# Reading a nanobody's interface with a glutaredoxin domain

Our target was a glutaredoxin domain-containing protein from Xanthomonadales. The site was a patch of loops bordered by helices and strands, offering aromatic side chains, acidic groups and stretches of exposed backbone.

The target sequence, which may be one domain of the protein: MTGIVLLAALVWNAKREIDRADPRRQTGDSGIVMLGASWCGYCKRLKAALEQARVPYTELDVEDGGAGHDAFVALGGRGVPVTVIGQDVVYGYNTTRLGQLLAERGHAVQLQ

The starting binder, a nanobody of 124 residues: EVQLLESGGGEVQPGGSLRLSCAASGFTISDYPMSWYRQAPGKQREWVSTISYDGETYYAESVKGRFTISRDNAKNTLYLQMSSLRAEDTAVYYCARWKTIRTGTVYGFTLDVWGQGTLVTVKP

Co-folded model of the target and the binder:
């Protein structure tokens, strides 16, 4: 097996593993997943806003050695919070973008 | 220039101990959440431990009770004290800084600085 073919196979397999962890495989058009960390004040603020508005969502902790960390890596592995809304990914507590995407799905959320 | 430099890695017997150091330059270490990550051959980088800017500590379940994160603010250095080491702890260990984001309506934390890593090998 040539080195080019072996390298291509290794890269392709690594990409498949990352793709399997991507929360967008589970969210469909309207599912919501929030990635955060327990020490993250902005993550706590977003959680509180979603819960006050009774928005159904899944929380994953990026400092969990399992699904949370794997999802974090799949979405770029750079910062918290990260919010998946349907097929859209919002990096950071971006109140404008979060408000727009949540409203498109019928959720009126107070973000501040 | 903001930099992180890990040291203290090496070979150790199972059940042994090592202390890793992460010397920070260009910033005050106590102003930021700081983390240790590790990457074993053929695996994704995984979180090990975090110390927050107010001194609270957090640990992955796989290392809880065996590893202790700390910092020495006078030396501007982060530490990871590892004990009861096992073969599965063999990895390159990295320290990293979380920087606060505050731009327009976007807030959060991002891993913005990584060290080069230090290798820990636990012998069979």
């Amino acid at each position: 097996m040539t080195g080019i073919v072996l390298l291509a196979a290794l890269v392709w397999n690594a990409k498949r593993e990352i793709d399997r962890a991507d929360p967008r495989r589970q969210t469909g058009d309207s599912g919501i997943v929030m990635l955060g960390a327990s020490w993250c004040g902005y993550c706590k603020r977003l959680k509180a806003a979603l819960e006050q508005a009774r928005v159904p969502y899944t929380e994953l902790d990026v400092e969990d050695g399992g699904a949370g960390h794997d999802a974090f890596v799949a979405l770029g592995g750079r910062g918290v919070p990260v919010t998946v809304i349907g097929q859209d990914v919002v990096y950071g507590y971006n109140t404008t973008r979060l408000g727009q995407l949540l409203a498109e799905r019928g959720h009126a959320v107070q973000l501040q | 220039e903001v930099q992180l430099l890990e040291s203290g890695g090496g070979e150790v017997q199972p059940g042994g101990s090592l202390r890793l150091s992460c010397a920070a330059s260009g910033f005050t270490i106590s102003d930021y959440p700081m983390s240790w990550y590790r990457q074993a051959p053929g695996k994704q980088r995984e979180w090990v431990s975090t110390i927050s800017y107010d001194g609270e500590t957090y640990y992955a379940e796989s290392v809880k009770g065996r590893f202790t994160i700390s910092r020495d603010n006078a030396k501007n250095t982060l530490y990871l004290q590892m004990s009861s080491l096992r073969a599965e702890d063999t990895a390159v260990y990295y320290c990293a800084r979380w920087k606060t984001i505050r731009t327009g309506t976007v807030y959060g934390f991002t891993l913005d600085v990584w060290g080069q890593g230090t290798l820990v090998t636990v012998k069979p």

Residues are numbered sequentially along each chain, not by an antibody scheme. Every structure and binding effect here came from computation, and none from measurement. Each variant was made from the running best, which at first was the starting design.

## F109L

Consider F109L: relative to the running best, predicted affinity was sharply lowered. Phe109, in the binder's CDR3, had rested against the target's Trp39, Cys40 and Tyr42, with a backbone hydrogen bond to Val80. Leucine kept everything but the Tyr42 contact, suggesting that the ring's reach mattered.

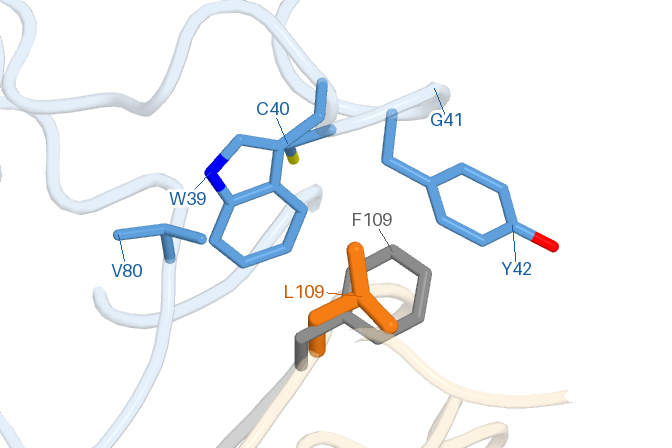
F109L, with the old side chain gray, the new one orange, and target Trp39, Cys40, Tyr42 and Val80 blue. Throughout, dashed lines are the polar contacts of just the one model drawn; a bond that most other predictions lack is treated as absent in the text.

## W98Y/Y107I

The thing to know about W98Y/Y107I is that it greatly weakened the modelled interaction. In CDR3, Trp98 had covered target Trp39, Gly79 and Val80, while Tyr107 lay against target Tyr42 and Tyr93. The variant could not be placed reliably. Lost aromatic surface was a plausible cause, but neither change could be blamed individually.

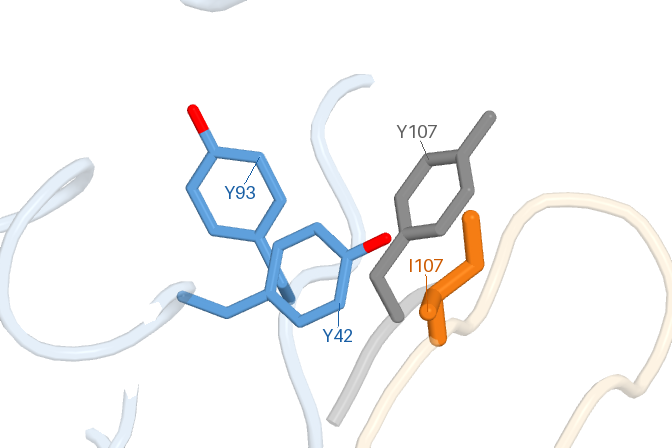
Y107I beside target Tyr42 and Tyr93.

## T105D/T110I

Under T105D/T110I, computed affinity moved upward, and both CDR3 changes were carried forward. Binder Thr105 had only grazed the target, whereas Asp105 made hydrogen bonds to target Thr95 and Thr96, involving both their backbones. Binder Ile110 gave up threonine's hydrogen bond to the target's Arg78 backbone and sat lightly beside Arg78 and Gly79. This variant could not tell us which change helped.

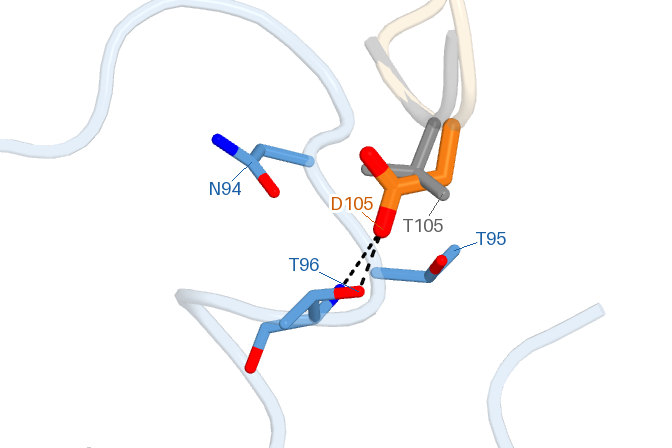
T105D beside target Asn94, Thr95 and Thr96.

## S35D/F109I

Note that S35D/F109I was expected to weaken the complex severely. No dependable structure emerged, so we can only infer why. Ser35, in CDR1, had brushed target Glu63, which an aspartate might repel, and isoleucine removed the ring that had met target Trp39, Cys40 and Tyr42.

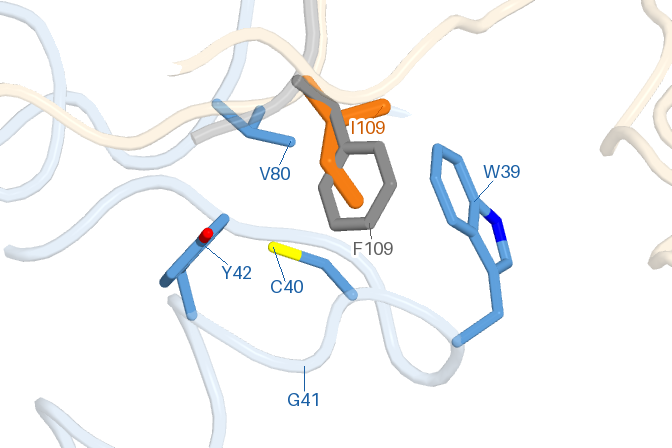
F109I among target Trp39, Cys40, Tyr42 and Val80.

## D105T/F109A

Binding was evaluated for D105T/F109A, which hurt it badly in the prediction. Binder Ala109 kept the backbone bond to target Val80 and still touched Trp39, but lost Cys40 and Tyr42. Binder Thr105 lost the hydrogen bonds to target Thr95 and Thr96. Either loss could have contributed.

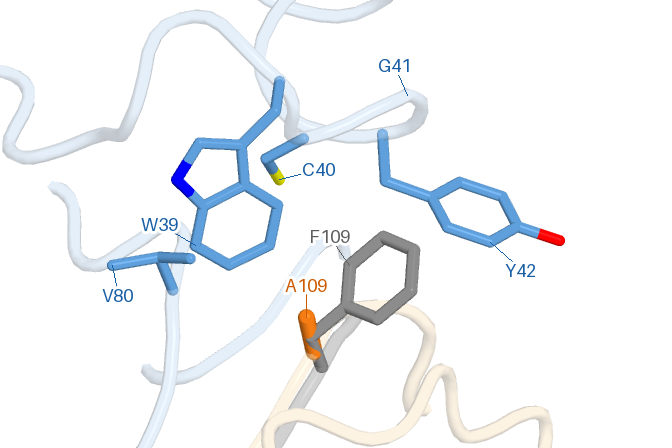
F109A among target Trp39, Cys40, Tyr42 and Val80.

## Y58R

Now consider Y58R, which raised predicted affinity and joined the running best. In CDR2, Tyr58 had leaned on target Trp39. Arginine instead formed salt bridges with target Asp61 and Glu63, and hydrogen bonds to Ser38 and the Glu63 backbone. A long, positive side chain appeared to suit this acidic patch. Elsewhere, binder Leu111 settled against target Phe72.

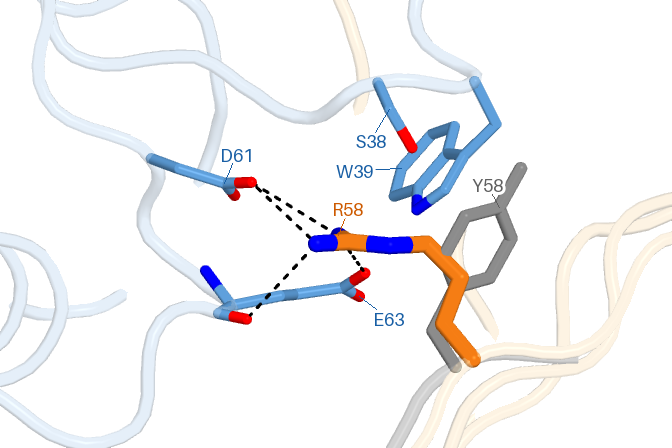
Y58R with target Ser38, Trp39, Asp61 and Glu63.

## D105Q

The thing to know about D105Q is that it left the modelled interaction about the same, so Asp105 stayed in the binder. Glutamine kept a hydrogen bond to target Thr96 but lost the backbone bond to Thr95. Neither that bond nor the negative charge seemed essential.

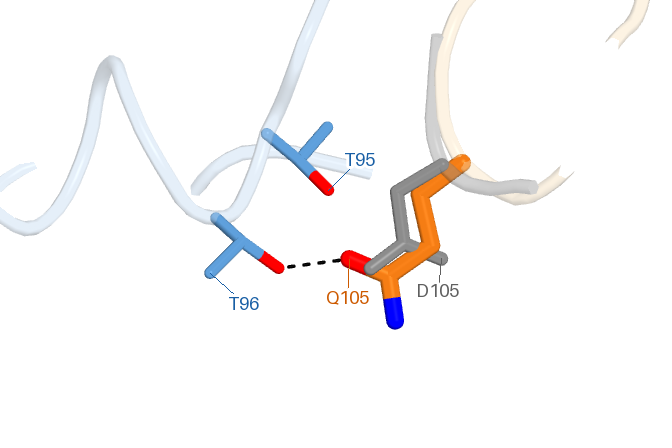
D105Q beside target Thr95 and Thr96.

## T50K/F109V

Under T50K/F109V, computed affinity moved steeply downward. In CDR2, Lys50 touched target Trp39 and Glu63 but lacked threonine's hydrogen bond to Glu63, and formed no salt bridge in its place. Binder Val109, like leucine before it, lost target Tyr42. The binder's Trp98 also came away from target Gly79 and Val80, and its Arg58 from the target's Glu63 backbone.

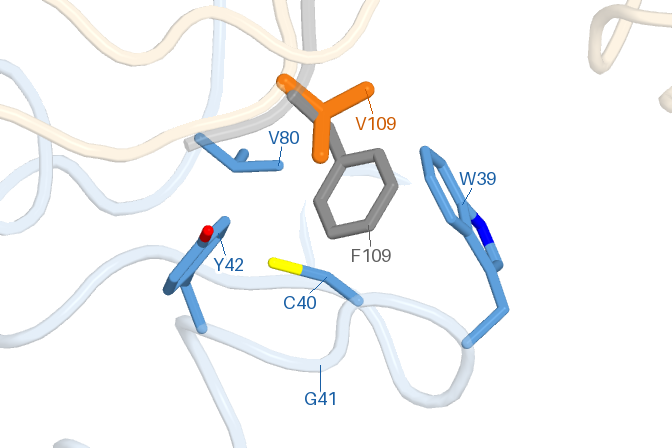
F109V among target Trp39, Cys40, Tyr42 and Val80.

## V106F/G108F

V106F/G108F, we should note, was expected to weaken the complex greatly. Yet both CDR3 residues gained contacts: Phe106 added target Tyr91, and Phe108 pressed against target Gly79, Val80, Pro81, Tyr91 and Gly92, where glycine had made little contact. Meanwhile, binder Arg45 lost its hydrogen bond to target His69, and binder Trp98 lost target Val80. The added bulk may have shifted the whole nanobody.

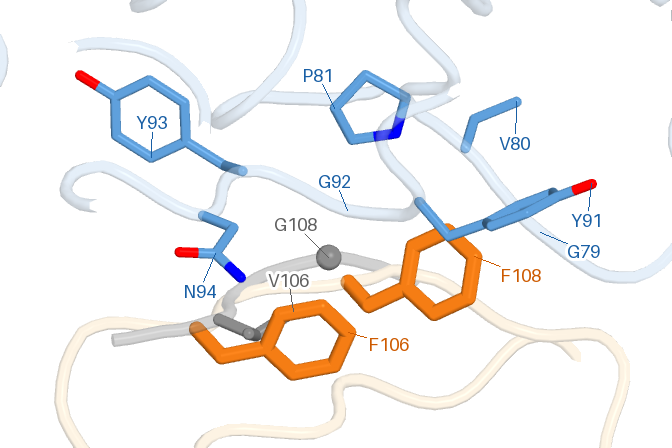
V106F/G108F with target Gly79, Val80, Pro81, Tyr91, Gly92 and Asn94.

## L111H

Binding was next computed for L111H, which hurt it substantially. Leu111, in CDR3, had nestled against target Phe72 and paired its backbone with that of target Arg78. Histidine lost both interactions and merely skimmed Arg78. Its more polar ring probably fitted this hydrophobic spot poorly.

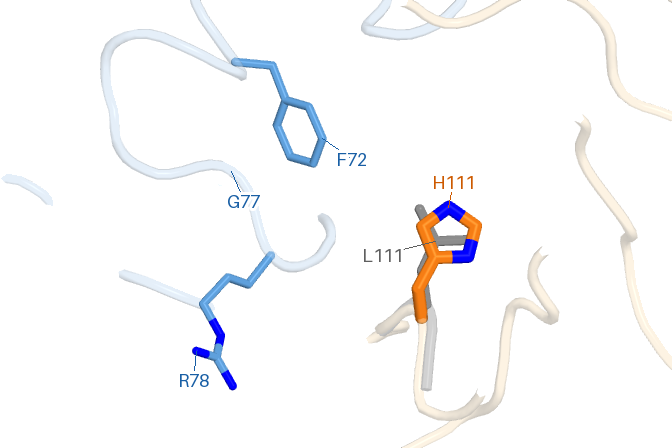
L111H near target Phe72, Gly77 and Arg78.

## T50W

Consider T50W: predicted affinity fell far below that of the running best. Tryptophan lay against target Trp39 and Glu63, without threonine's hydrogen bond. Binder Arg58 lost its salt bridge and hydrogen bond to target Glu63, and binder Pro33 lost target Trp39, which suggested crowding. A new contact between binder Tyr37 and target His69 did not compensate.

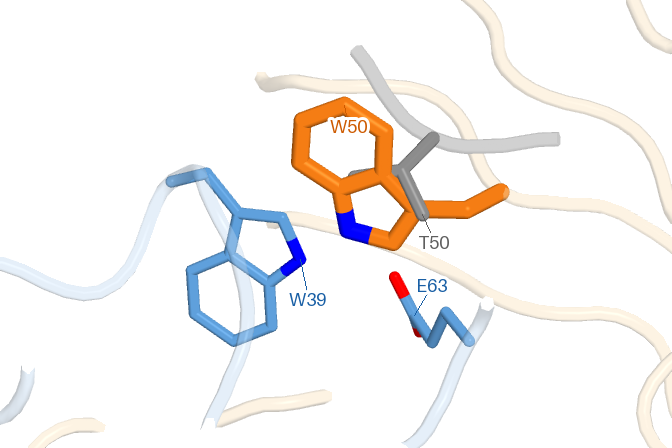
T50W beside target Trp39 and Glu63.

## R58Y/D105T

The thing to know about R58Y/D105T is that it weakened the modelled interaction. Binder Tyr58 rested on target Ser38 and Trp39, giving up the salt bridges to Asp61 and Glu63. Binder Thr105 here kept the hydrogen bonds to target Thr95 and Thr96, so the missing arginine was the likelier cause.

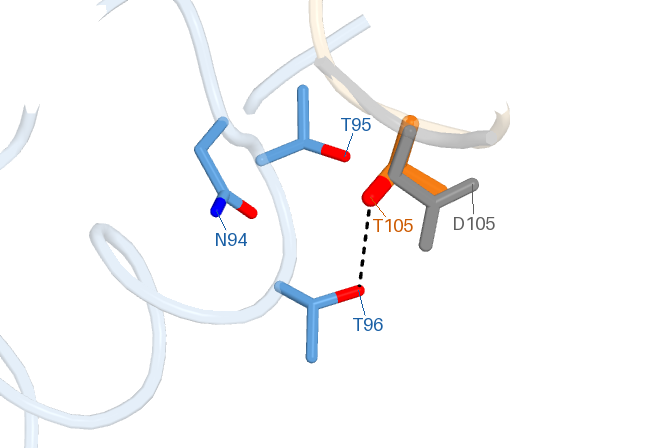
D105T beside target Asn94, Thr95 and Thr96.

## V106S

Under V106S, computed affinity hardly moved, and the running best kept valine. Serine stayed against target Asn94 and traded contact with Gly92 for a hydrogen bond to the Tyr91 backbone. Binder Asp105 lost its backbone bond to target Thr95, and binder Tyr107 its packing against target Tyr93. Gains and losses may have cancelled.

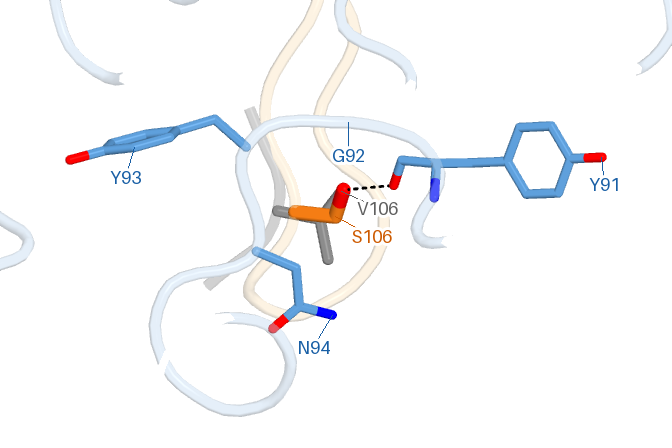
V106S with target Tyr91, Gly92, Tyr93 and Asn94.

## Y53W/G108F

Note that Y53W/G108F was expected to leave the complex much weaker. In CDR2, Trp53 lay against target Trp39, replacing tyrosine's hydrogen bond to that residue's backbone. Binder Phe108 met target Gly92. Once again binder Arg45 let go of target His69, and binder Trp98 lost a contact, this time target Gly79. That repetition hinted at crowding from position 108.

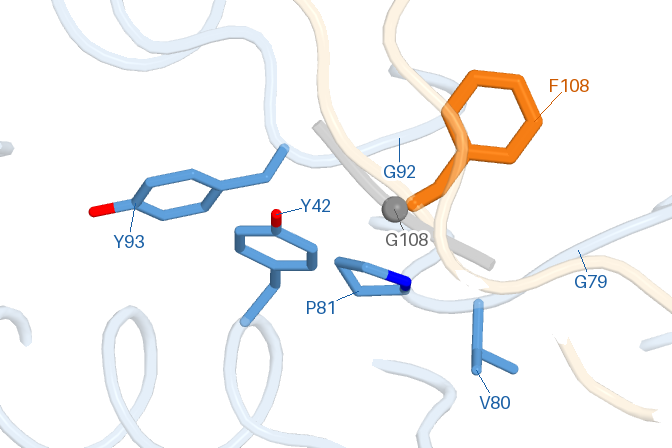
G108F among target Tyr42, Gly79, Val80, Pro81, Gly92 and Tyr93.

## D105T

Binding was evaluated for D105T alone, which neither clearly helped nor hurt in the prediction, so aspartate stayed. Threonine lost the hydrogen bonds to target Thr95 and Thr96 at little apparent cost. This pointed to position 58 for the decline under R58Y/D105T, and suggested that T110I might have contributed to the gain under T105D/T110I.

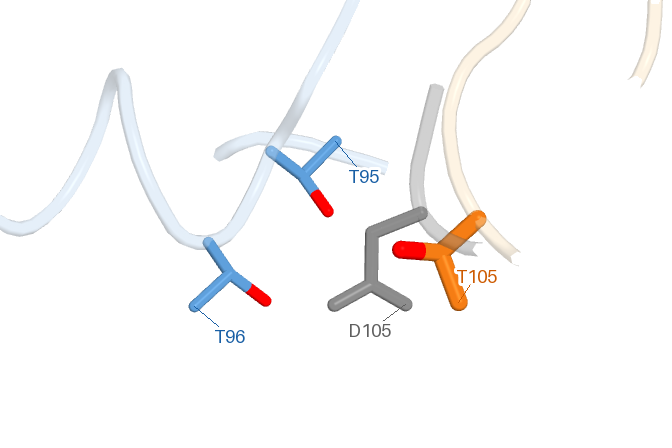
D105T beside target Thr95 and Thr96.

## P33N/D105T

Consider P33N/D105T: predicted affinity stayed about level, and neither change was kept. In CDR1, Asn33 sat against target Trp39 as proline had, while binder Thr105 made only glancing contacts. Both positions seemed to allow some variation.

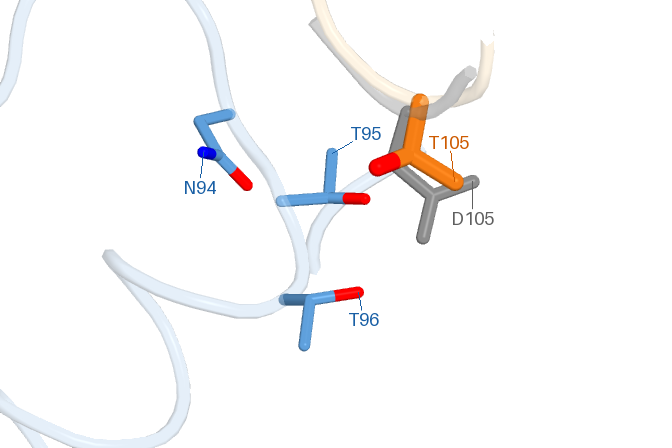
D105T near target Asn94, Thr95 and Thr96.

## W98Y/G108F

The thing to know about W98Y/G108F is that it severely weakened the modelled interaction. Binder Trp98 had spanned target Trp39, Phe72, Gly79 and Val80, while binder Gly108 lay near target Tyr42, Val80 and Pro81. With no trustworthy arrangement for the variant, contacts could not show whether the smaller ring, the added bulk or both were responsible.

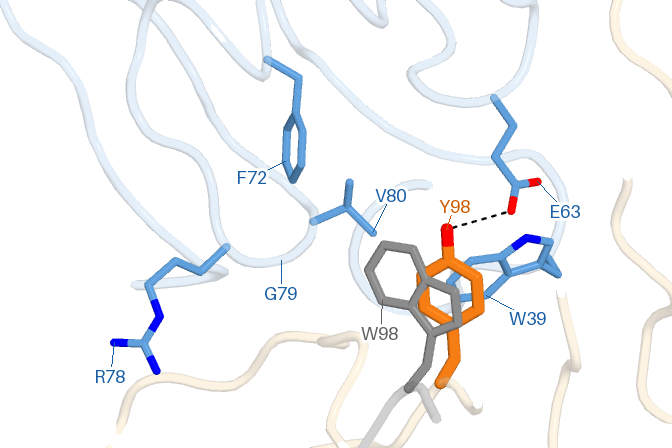
W98Y among target Trp39, Phe72, Gly79 and Val80.

## R58D/I110P

Under R58D/I110P, computed affinity moved far downward, and the binder's placement became uncertain. Aspartate would face the like charges of target Asp61 and Glu63. Proline replaced an isoleucine that by now rested against target Arg78 and Gly79, and it might have distorted the neighbouring backbone bonds. Both explanations remained inferences.

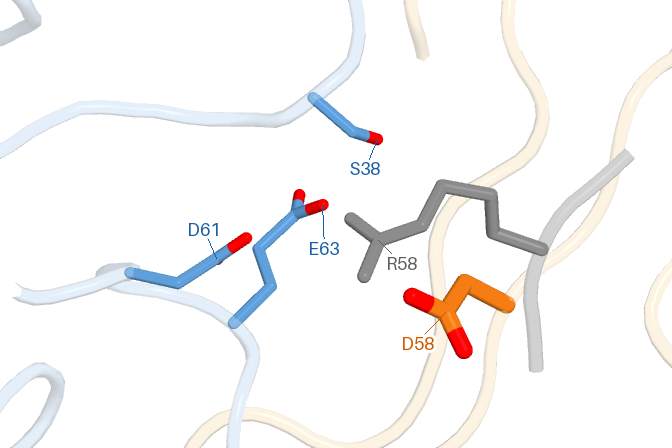
R58D with target Ser38, Asp61 and Glu63.

## Y58R/T105D/T110I

The overall best design carried Y58R/T105D/T110I. It was predicted to bind far better than the start, with a confidently modelled interface.

Its sequence: EVQLLESGGGEVQPGGSLRLSCAASGFTISDYPMSWYRQAPGKQREWVSTISYDGETRYAESVKGRFTISRDNAKNTLYLQMSSLRAEDTAVYYCARWKTIRTGDVYGFILDVWGQGTLVTVKP

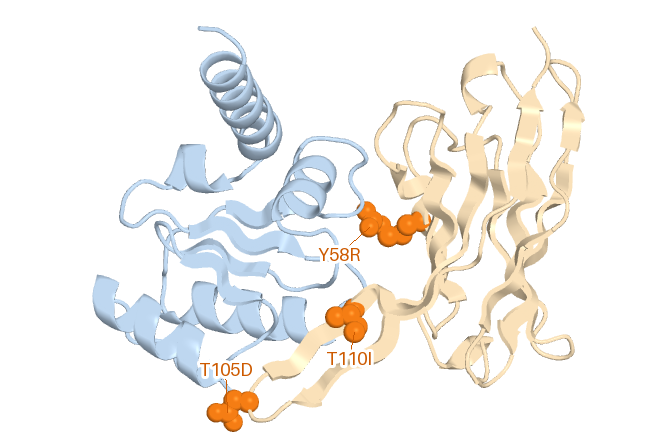
The final complex, with the target pale blue, the binder pale orange, and the side chains changed by Y58R/T105D/T110I as orange spheres.

## What this target wants from a binder

So what did the predictions favor? First, a CDR3 that combined hydrophobic packing with backbone hydrogen bonds to target Arg78, Val80 and Tyr93. The clearest cases were the binder's Phe109, reaching from target Trp39 to Tyr42, and its Leu111, against target Phe72. The binder's large aromatics Trp98 and Tyr107 also looked worth keeping, as did its tiny Gly108, although each was only changed alongside another residue.

Second, they favored a CDR2 matched to the acidic patch, with a positive Arg58 facing target Asp61 and Glu63 and a small, hydrogen-bonding Thr50 beside it. Binder Asp105 and Ile110 helped as a pair, though position 105 also accepted threonine or glutamine, 106 accepted serine, and 33 accepted asparagine.

The changes to avoid, on these predictions, were smaller aliphatic residues at binder position 109, histidine at 111 and bulk at 50. Less certainly, so were a ring at 108, acid at 35 or 58, and proline at 110. Larger side chains often made new contacts, but these did not pay when established ones were lost elsewhere.